# Mutating a helical minibinder against a putative pre-16S rRNA nuclease

The target was a putative pre-16S rRNA nuclease from Mycobacteriales, possibly one domain of the full protein: MTPAAAGRPGRVLGIDVGSVRIGVAVCDPDRILATPVETVTRTPGGSADVDRITALTGEYEAVAVVIGMPRTLRNTAGPAADAARSFGTAIAESIAPVPVEYFDERFTTVTAQQALRASGRSVKSSRGVIDQAAAVAILQGWLDAGR

The starting binder was a 94-residue minibinder: SFKERFKRFQNYIRYEMRENRKNSKNREILREFYLALIIFYLAFQEKEDDDDDDDDEVEDALEILKIYAKYFRDRFPDANFDFAFEYIEFYKEQ

This is the structural model for those sequences.
């Protein structure tokens, strides 16, 4: 099938990979606006997190998955970058042939997230919000940079 | 409803993103405003689901959203944003 020839670029999933939780966002088929979807709990030693992302990819009929990377250049170390890369490899294997792309994060929305984080010192209420907002920021940045 | 108003905000932002496709400065402002709206929306939903007695996180998100809404209105005077700004202030009124 030829999605580009059908006139619409297709939906894309955006992923913010954290140590405890994963934020998920999706865009419209025309790739104008990213929207929050849900927060997925990491499952070290298991596959429930990968399985959930795979299910969401299918549910939204996403034609690509974009994963945020916390690096500006080539990263050779750092647990966060390693974890994101390992998760992305697992996702790519699970959703093949849907491609996985990585997007180098920018700080375009850091002020709003930082202000919320600073004001919301309660651990129980802000973590999911931050994760989904970060996923929207990643996907929206990718949309704006790629077109 | 709150969800319906959020959807109206999303539709408006989508329209403005499309109209400002070639203006990277304006798209950056729109993106920041939209993310402030997302944070407020998600904080509010989490509060309702949790029956939480702590309103500070929702109020902080609302104050940030108000700052960006004012900045957006000052930069885009012809934008039809009044209903959105009035909604934000109505929610904050005692």
């Amino acid at each position: 099938m030829t999605p580009a020839a059908a006139g619409r670029p297709g939906r894309v999933l955006g992923i913010d990979v954290g140590s405890v939780r994963i934020g998920v966002a999706v865009c419209d088929p025309d790739r104008i606006l990213a929207t929050p979807v849900e927060t997925v709990t990491r499952t070290p030693g298991g596959s429930a997190d990968v399985d959930r992302i795979t299910a969401l990819t299918g549910e939204y009929e996403a034609v690509a998955v974009v994963i945020g990377m916390p690096r500006t250049l080539r990263n050779t170390a750092g647990p966060a970058a390693d974890a994101a890369r390992s998760f992305g490899t697992a996702i790519a294997e699970s959703i093949a042939p849907v491609p996985v792309e990585y997007f180098d994060e920018r700080f375009t929305t850091v002020t709003a997230q930082q202000a919320l984080r600073a004001s919301g010192r309660s651990v129980k209420s802000s973590r999911g919000v931050i994760d989904q907002a970060a996923a929207v920021a990643i996907l929206q940045g990718w949309l704006d940079a790629g077109r | 409803s709150f969800k319906e108003r959020f959807k109206r905000f999303q539709n408006y932002i989508r329209y403005e993103m499309r109209e400002n496709r070639k203006n990277s400065k304006n798209r950056e402002i729109l993106r920041e405003f939209y993310l402030a709206l997302i944070i407020f929306y998600l904080a509010f939903q989490e509060k309702e689901d949790d029956d939480d007695d702590d309103d500070d996180e929702v109020e902080d998100a609302l104050e940030i959203l108000k700052i960006y809404a004012k900045y957006f209105r000052d930069r885009f005077p012809d934008a039809n944003f009044d209903f959105a700004f009035e909604y934000i202030e109505f929610y904050k009124e005692q």

The target site combined a strand and its preceding loop (I32 to P36), a helix running from T108 through L116, and another helix bearing V129, A133, V136, A137, Q140 and D144. Binder helix 2 lay across this surface, with helices 1 and 3 making contacts on its flanks.

All structures and binding effects described here were computed, and none was measured in a laboratory. Each design was made from, and compared with, the best design up to that point, called the parent. Mutations always refer to the binder.

## R31E/A43T

R31E/A43T, both in helix 2, was predicted to be beneficial. R31 had rested against target T108 and Q140 and formed a salt bridge with target D144. E31 kept only the Q140 contact and brought a negative charge near D144, which ordinarily would be unfavorable. A43 had only grazed target V129, whereas the larger T43 reached target V123.

The binder also repositioned, bringing its R18, I38 and I39 against target I32, V136 and S119, respectively. This new fit may have outweighed the lost salt bridge, although neither mutation could be credited alone. The design became the parent.

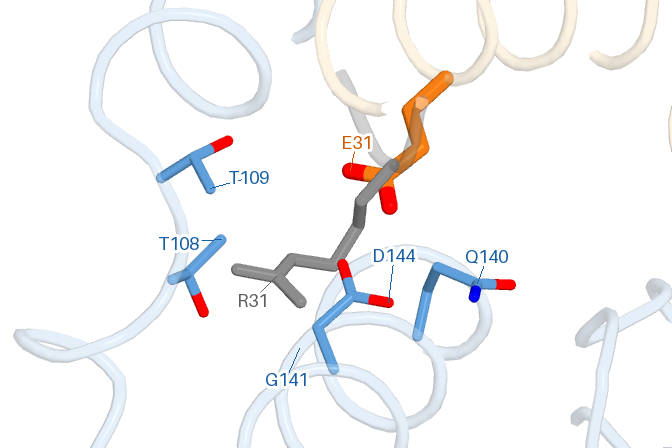
R31E near target T108, Q140 and D144, with the old side chain in gray, the new one in orange and target residues in blue. Only one of the repeated predictions is pictured each time, with dashes for its possible hydrogen bonds; some don't hold up in repeat predictions, and the text doesn't count them.

## R14Y/M17L

R14Y/M17L, in helix 1, gave a better predicted binder. Y14 retained the arginine's contacts with target I32 and L33 and extended to target D28. An aromatic ring offers a broad face to such aliphatic side chains. M17 had lain against target Q140, while L17 only brushed that residue and target I32 and L33.

The binder moved again. Its E31 and E32 met target F107, and E31 gained a hydrogen bond to target Q140, while I39 left target S119 and V123. The benefit could have come from either mutation or from the rearrangement. Both mutations were carried forward, joining R31E/A43T in the new parent.

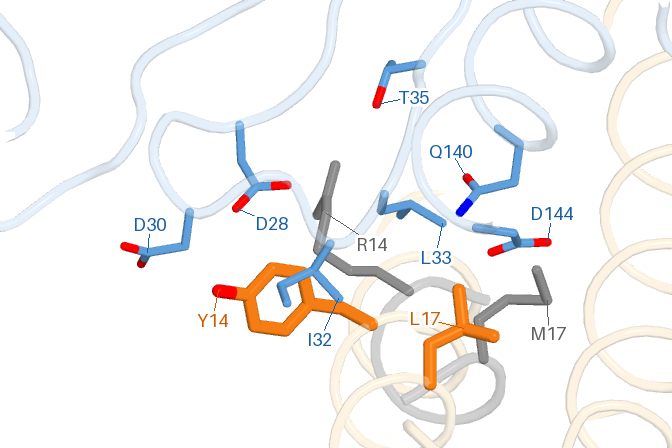
R14Y/M17L with target D28, I32, L33 and Q140.

## E48I/L62F

E48I in helix 2, together with L62F in helix 3, was predicted to be neutral. Neither position made a persistent target contact before or after, so the added hydrophobic surface had no partner on the target.

Elsewhere, binder L35 and Y68 gained contacts with target A133 and A112, while binder E31 and E32 lost target F107 and the E31 hydrogen bond to target Q140 disappeared. Those interactions were evidently replaceable. The parent was retained.

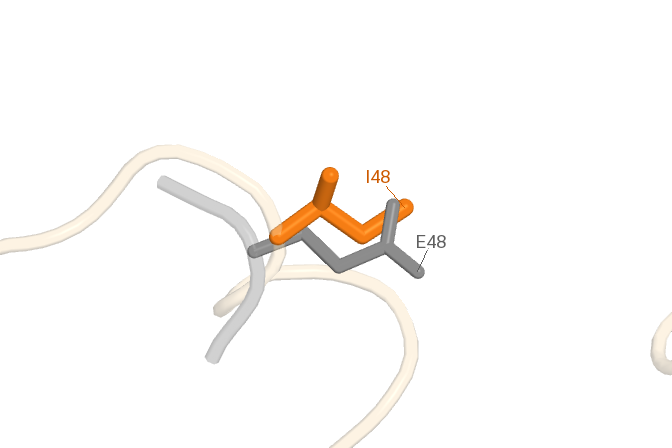
E48I, with no target residue near enough to be drawn.

## Y34H/I64L

Y34H/I64L performed about as well as the parent in silico and was not adopted. In helix 2, Y34 had leaned on target L33 and hydrogen-bonded to the backbone of target A34. H34 preserved the L33 contact without the bond, suggesting that a flat ring could suffice.

In helix 3, I64 had fitted against target A112, Q113 and L116, whereas L64 met target A115 instead. The binder settled differently, with Y14 hydrogen-bonding to target D30 and L17 closer to target I32 and L33, which may have offset the losses.

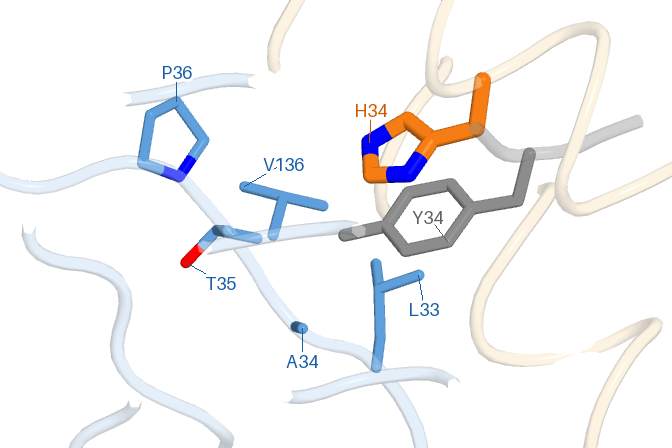
Y34H beside target L33, A34, T35 and P36.

## Y34L/I38L

Y34L/I38L, in helix 2, was strongly disfavored by the calculation. In the parent, Y34 engaged target L33 and A34, and I38 sat against target P36 and V136. The mutant could not be placed reliably on the target, so its contacts could not be interpreted.

Leucine lacks the ring and hydroxyl of tyrosine, and it branches differently from isoleucine. Either change might have spoiled the fit along the target strand. The parent stayed.

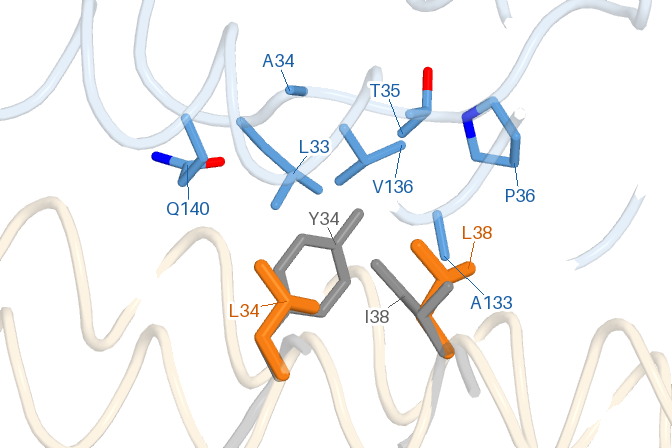
Y34L/I38L with target L33, A34, P36 and V136.

## E31N/E57Q

E31N/E57Q was predicted to diminish binding and was dropped. N31 gave up the glutamate's contacts with target F107 and Q140 and hydrogen-bonded to target D144, relieving the like-charge pairing. In helix 3, E57 had hydrogen-bonded to target S122 and the backbone of target S125. Q57 instead contacted target K124 and bonded to its backbone.

As the binder shifted, its E32 also lost hydrogen bonds to target T108. Carboxylates are good acceptors for hydroxyl and backbone NH groups, so disturbing E57 and E32 may have cost more than removing the repulsion returned.

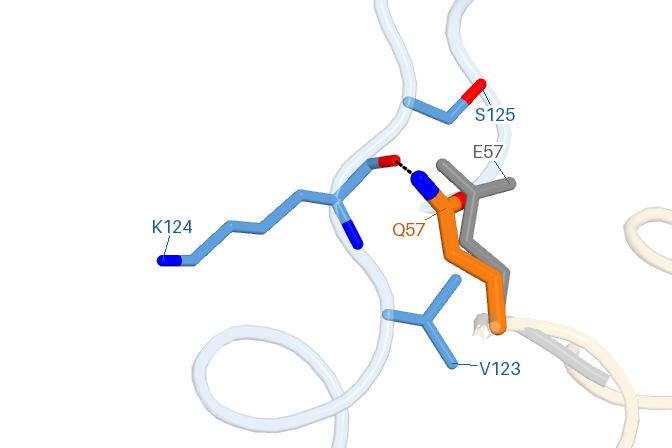
E57Q near target K124 and S125, with the old binder superimposed on the new pose.

## Q10N/E32Y

Q10N/E32Y underperformed in silico. The helix 1 change was modest: Q10 had skimmed target L33, T35 and P36, and N10 still skimmed the first two. In helix 2, however, E32 had hydrogen-bonded to both the side chains and the backbone of target T108 and T109, at the start of a target helix.

Y32 replaced that network with a simple contact to target T111. The binder moved, and its Y34 lost the bond to target A34. A bulky ring is a poor substitute for a compact carboxylate at such a site, making E32Y the likelier cause. The parent was kept.

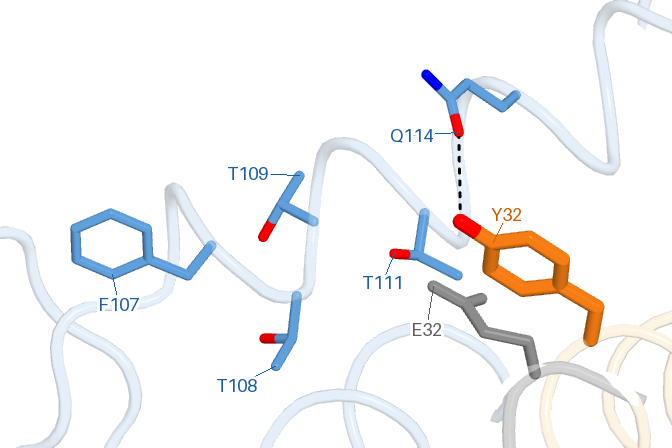
E32Y with target F107, T108, T109 and T111.

## I38K/D52V

I38K/D52V was a much poorer predicted binder and was discarded. K38 still reached target P36 but lost the isoleucine's contact with target V136. In the binder loop, D52 had had no lasting partner, while V52 touched target R127.

Binder L42 lost target P36 and Q132, and binder Y34 lost its backbone hydrogen bond to target A34. These losses clustered around position 38, suggesting that a charged lysine disrupted the nonpolar center of the interface, though D52V was not tested separately.

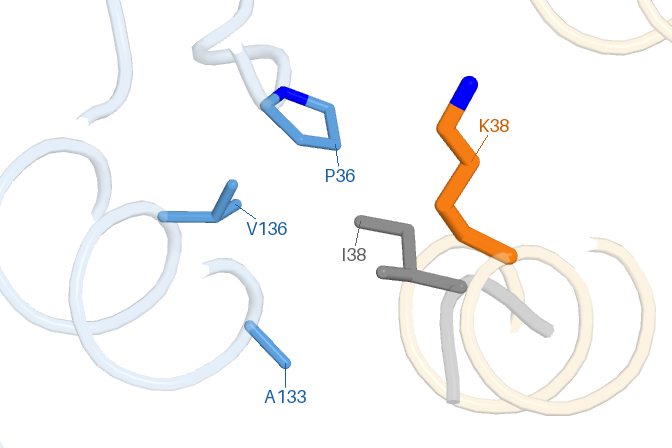
I38K facing target P36, A133 and V136.

## L17A/E57R

L17A/E57R was predicted to be deleterious. Shortening L17 removed its light contacts with target L33 and Q140, leaving only a faint one with target I32. R57 lay along target S122 and K124 and bonded to the K124 backbone, but lacked the glutamate's hydrogen bonds to target S122 and S125.

Both replacements of E57 thus lost the same bonds in disfavored designs. That was consistent with this target loop preferring a carboxylate, although each came with a second mutation. The parent was unchanged.

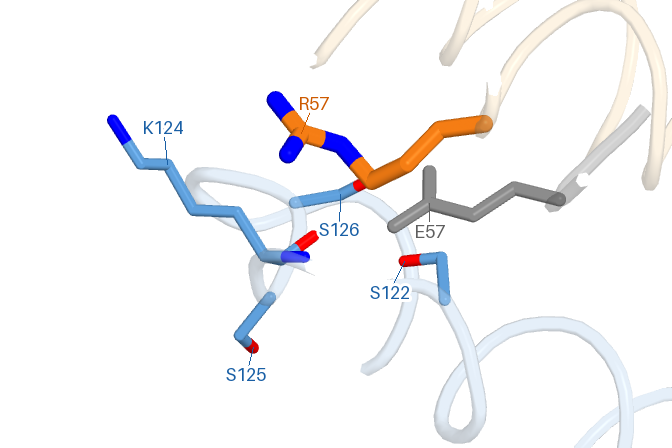
E57R alongside target S122, K124 and S125.

## L17A/Y34F

L17A/Y34F was disfavored by the calculation and set aside. A17 again barely reached target I32. F34 kept the contact with target L33 and added target T35, but without a hydroxyl it could not bond to the A34 backbone. The binder shifted, and its E32 lost a bond to the target T108 backbone.

Since H34 had also lacked the A34 bond in a neutral design, that loss alone was an incomplete explanation. L17A was common to this design and the preceding one, so the leucine may have mattered more than its light contacts implied.

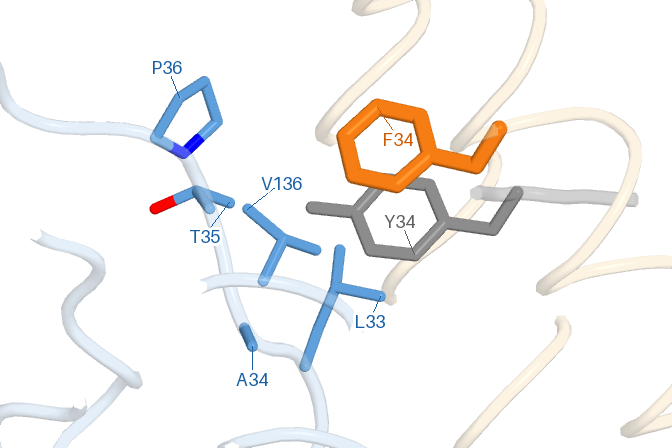
Y34F next to target L33, A34 and T35.

## L42G/I64M

L42G/I64M was a poorer predicted binder and was not kept. L42, in helix 2, had filled the space between target P36, V129 and Q132, while G42 retained only a trace of contact with V129. M64 exchanged target A112, Q113 and L116 for A115.

L64 had made the same exchange in a neutral design, which pointed toward L42G. Glycine both removes hydrophobic surface and tends to destabilize a helix.

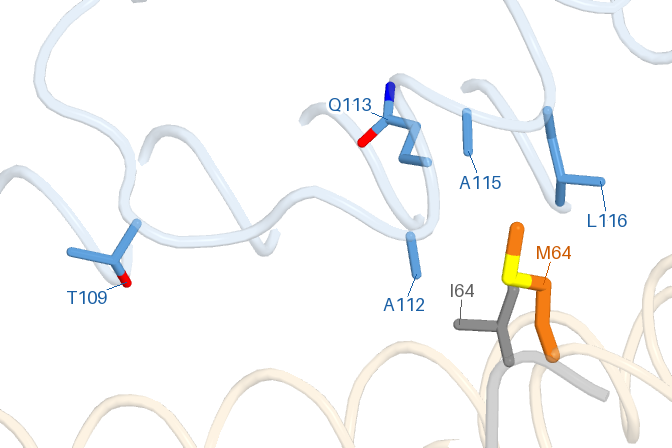
I64M with target A112, Q113, A115 and L116.

## Y34L/L35I

Y34L/L35I was predicted to diminish binding sharply, and the parent stood. No dependable bound arrangement emerged. Besides altering the Y34 contact with target L33 and A34, this design changed L35, which had nestled in a pocket formed by target F107, T109, V110, V136 and A137.

Isoleucine branches closer to the backbone and may have fitted that pocket badly. However, both designs containing Y34L fared very poorly, so losing the ring could also have been responsible.

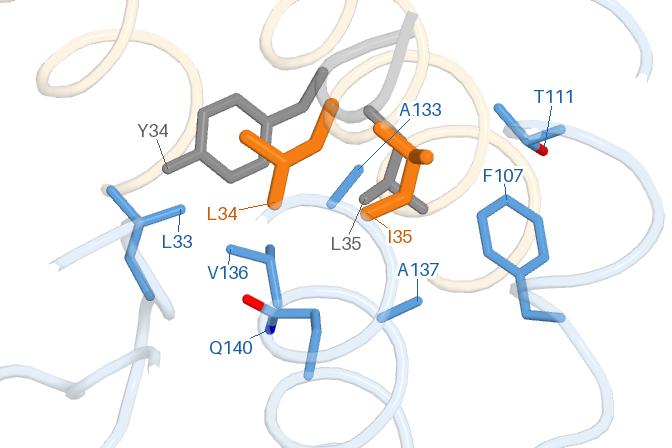
L35I and Y34L with target L33, F107, V136 and A137.

## A36H/E46M

A36H/E46M, in helix 2, left predicted binding essentially unchanged. A36 had only just reached target T109, while H36 met target A115 as the binder repositioned. M46 contacted target R127 and V129, just as E46 had.

This suggested that position 46 contributed mainly through the length of its side chain, with little need for a negative charge. Neither mutation was carried forward.

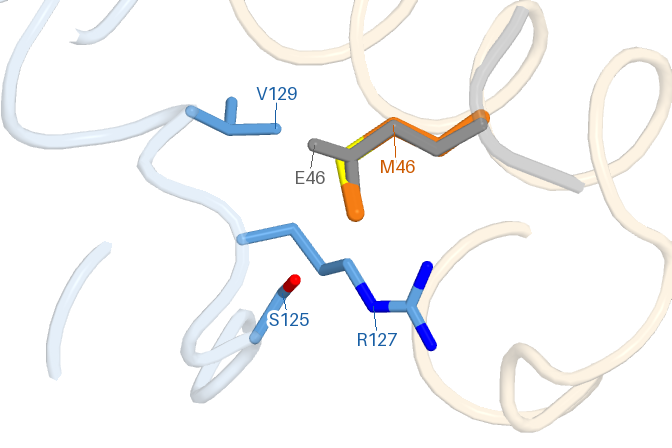
E46M near target R127 and V129, with the old binder overlaid on the new pose.

## E31S/Y68K

E31S/Y68K was predicted to be neutral, leaving the parent in place. S31 kept target F107, lost target Q140 and hydrogen-bonded to target D144. In helix 3, K68 reproduced the tyrosine's hydrogen bond to target T108 and contact with target T109, as a long side chain with a donor tip can.

The salt bridge between binder D50 and target R127 also disappeared. Because N31 had bonded to D144 in a disfavored design, that bond did not by itself determine the outcome.

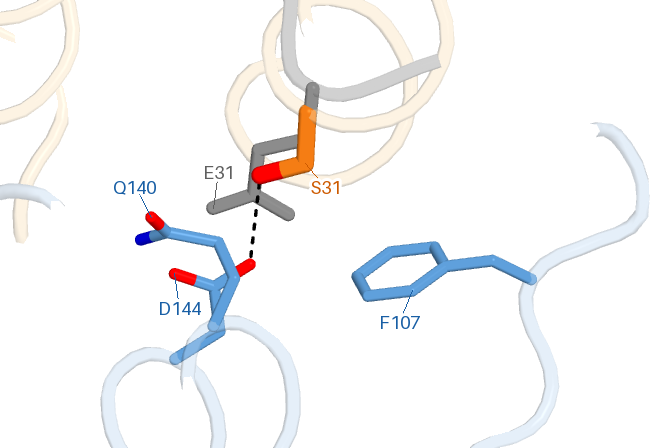
E31S with target F107, Q140 and D144.

## Y14R/I64N

Y14R/I64N was neither favored nor disfavored by the calculation and was not adopted. The restored R14 kept target I32 and L33 but lost target D28. The smaller, polar N64 made no sustained contact where I64 had met target A112, Q113 and L116.

The binder shifted, and its E28, E32 and L35 picked up target T109, T111 and A112, respectively, perhaps compensating. Neither Y14 nor I64 appeared indispensable.

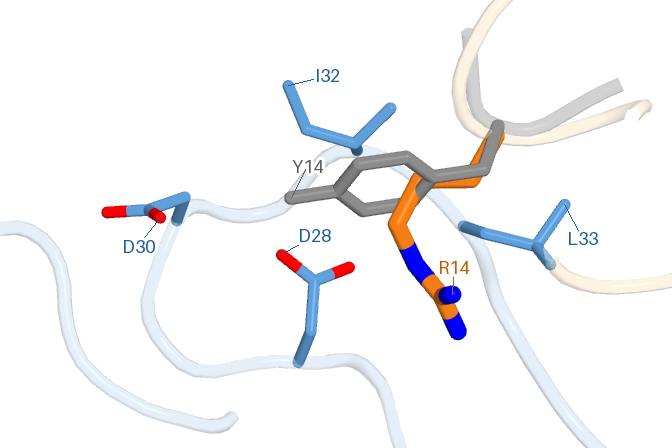
Y14R beside target D28, I32 and L33.

## The final design and what the target wants

The best design overall carried R14Y/M17L/R31E/A43T. It was a much better predicted binder than the starting design, and its interface was modelled with confidence.

Its sequence was: SFKERFKRFQNYIYYELRENRKNSKNREILEEFYLALIIFYLTFQEKEDDDDDDDDEVEDALEILKIYAKYFRDRFPDANFDFAFEYIEFYKEQ

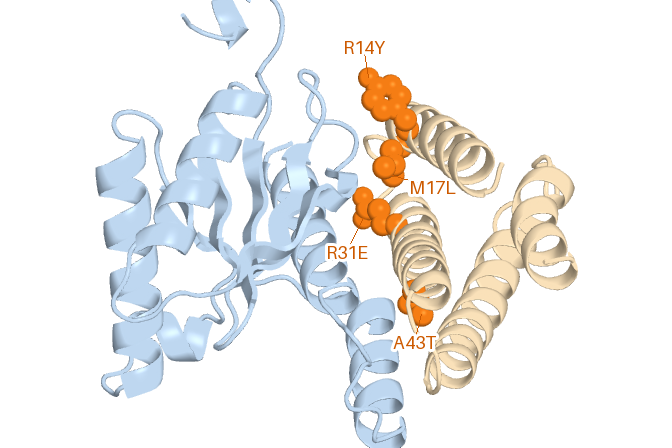
The final complex, with the target in pale blue, the binder in pale orange and side chains that differ from the start as orange spheres.

The predictions favored a hydrophobic core on binder helix 2: L35 in the pocket around target F107 and V136, I38 against target P36 and V136, I39 against target I130 and A133, and L42 against target P36 and V129. Beside it, they favored a ring with a polar group at binder position 34, facing target L33.

Around that core, they favored carboxylates at binder positions 32, for target T108 and T109, and 57, for target S122 and S125. Leucine at binder position 17 also appeared useful. In the final model, binder T43 hydrogen-bonded to target R117, and binder R27 formed a salt bridge with target D144. Binder positions 14, 31, 36, 46, 64 and 68 each tolerated at least one alternative.

The calculations argued most strongly against leucine at position 34 and lysine at 38, and also against glycine at 42, alanine at 17 and replacing either E32 or E57. Because every mutation was made as part of a pair, these preferences remain inferences.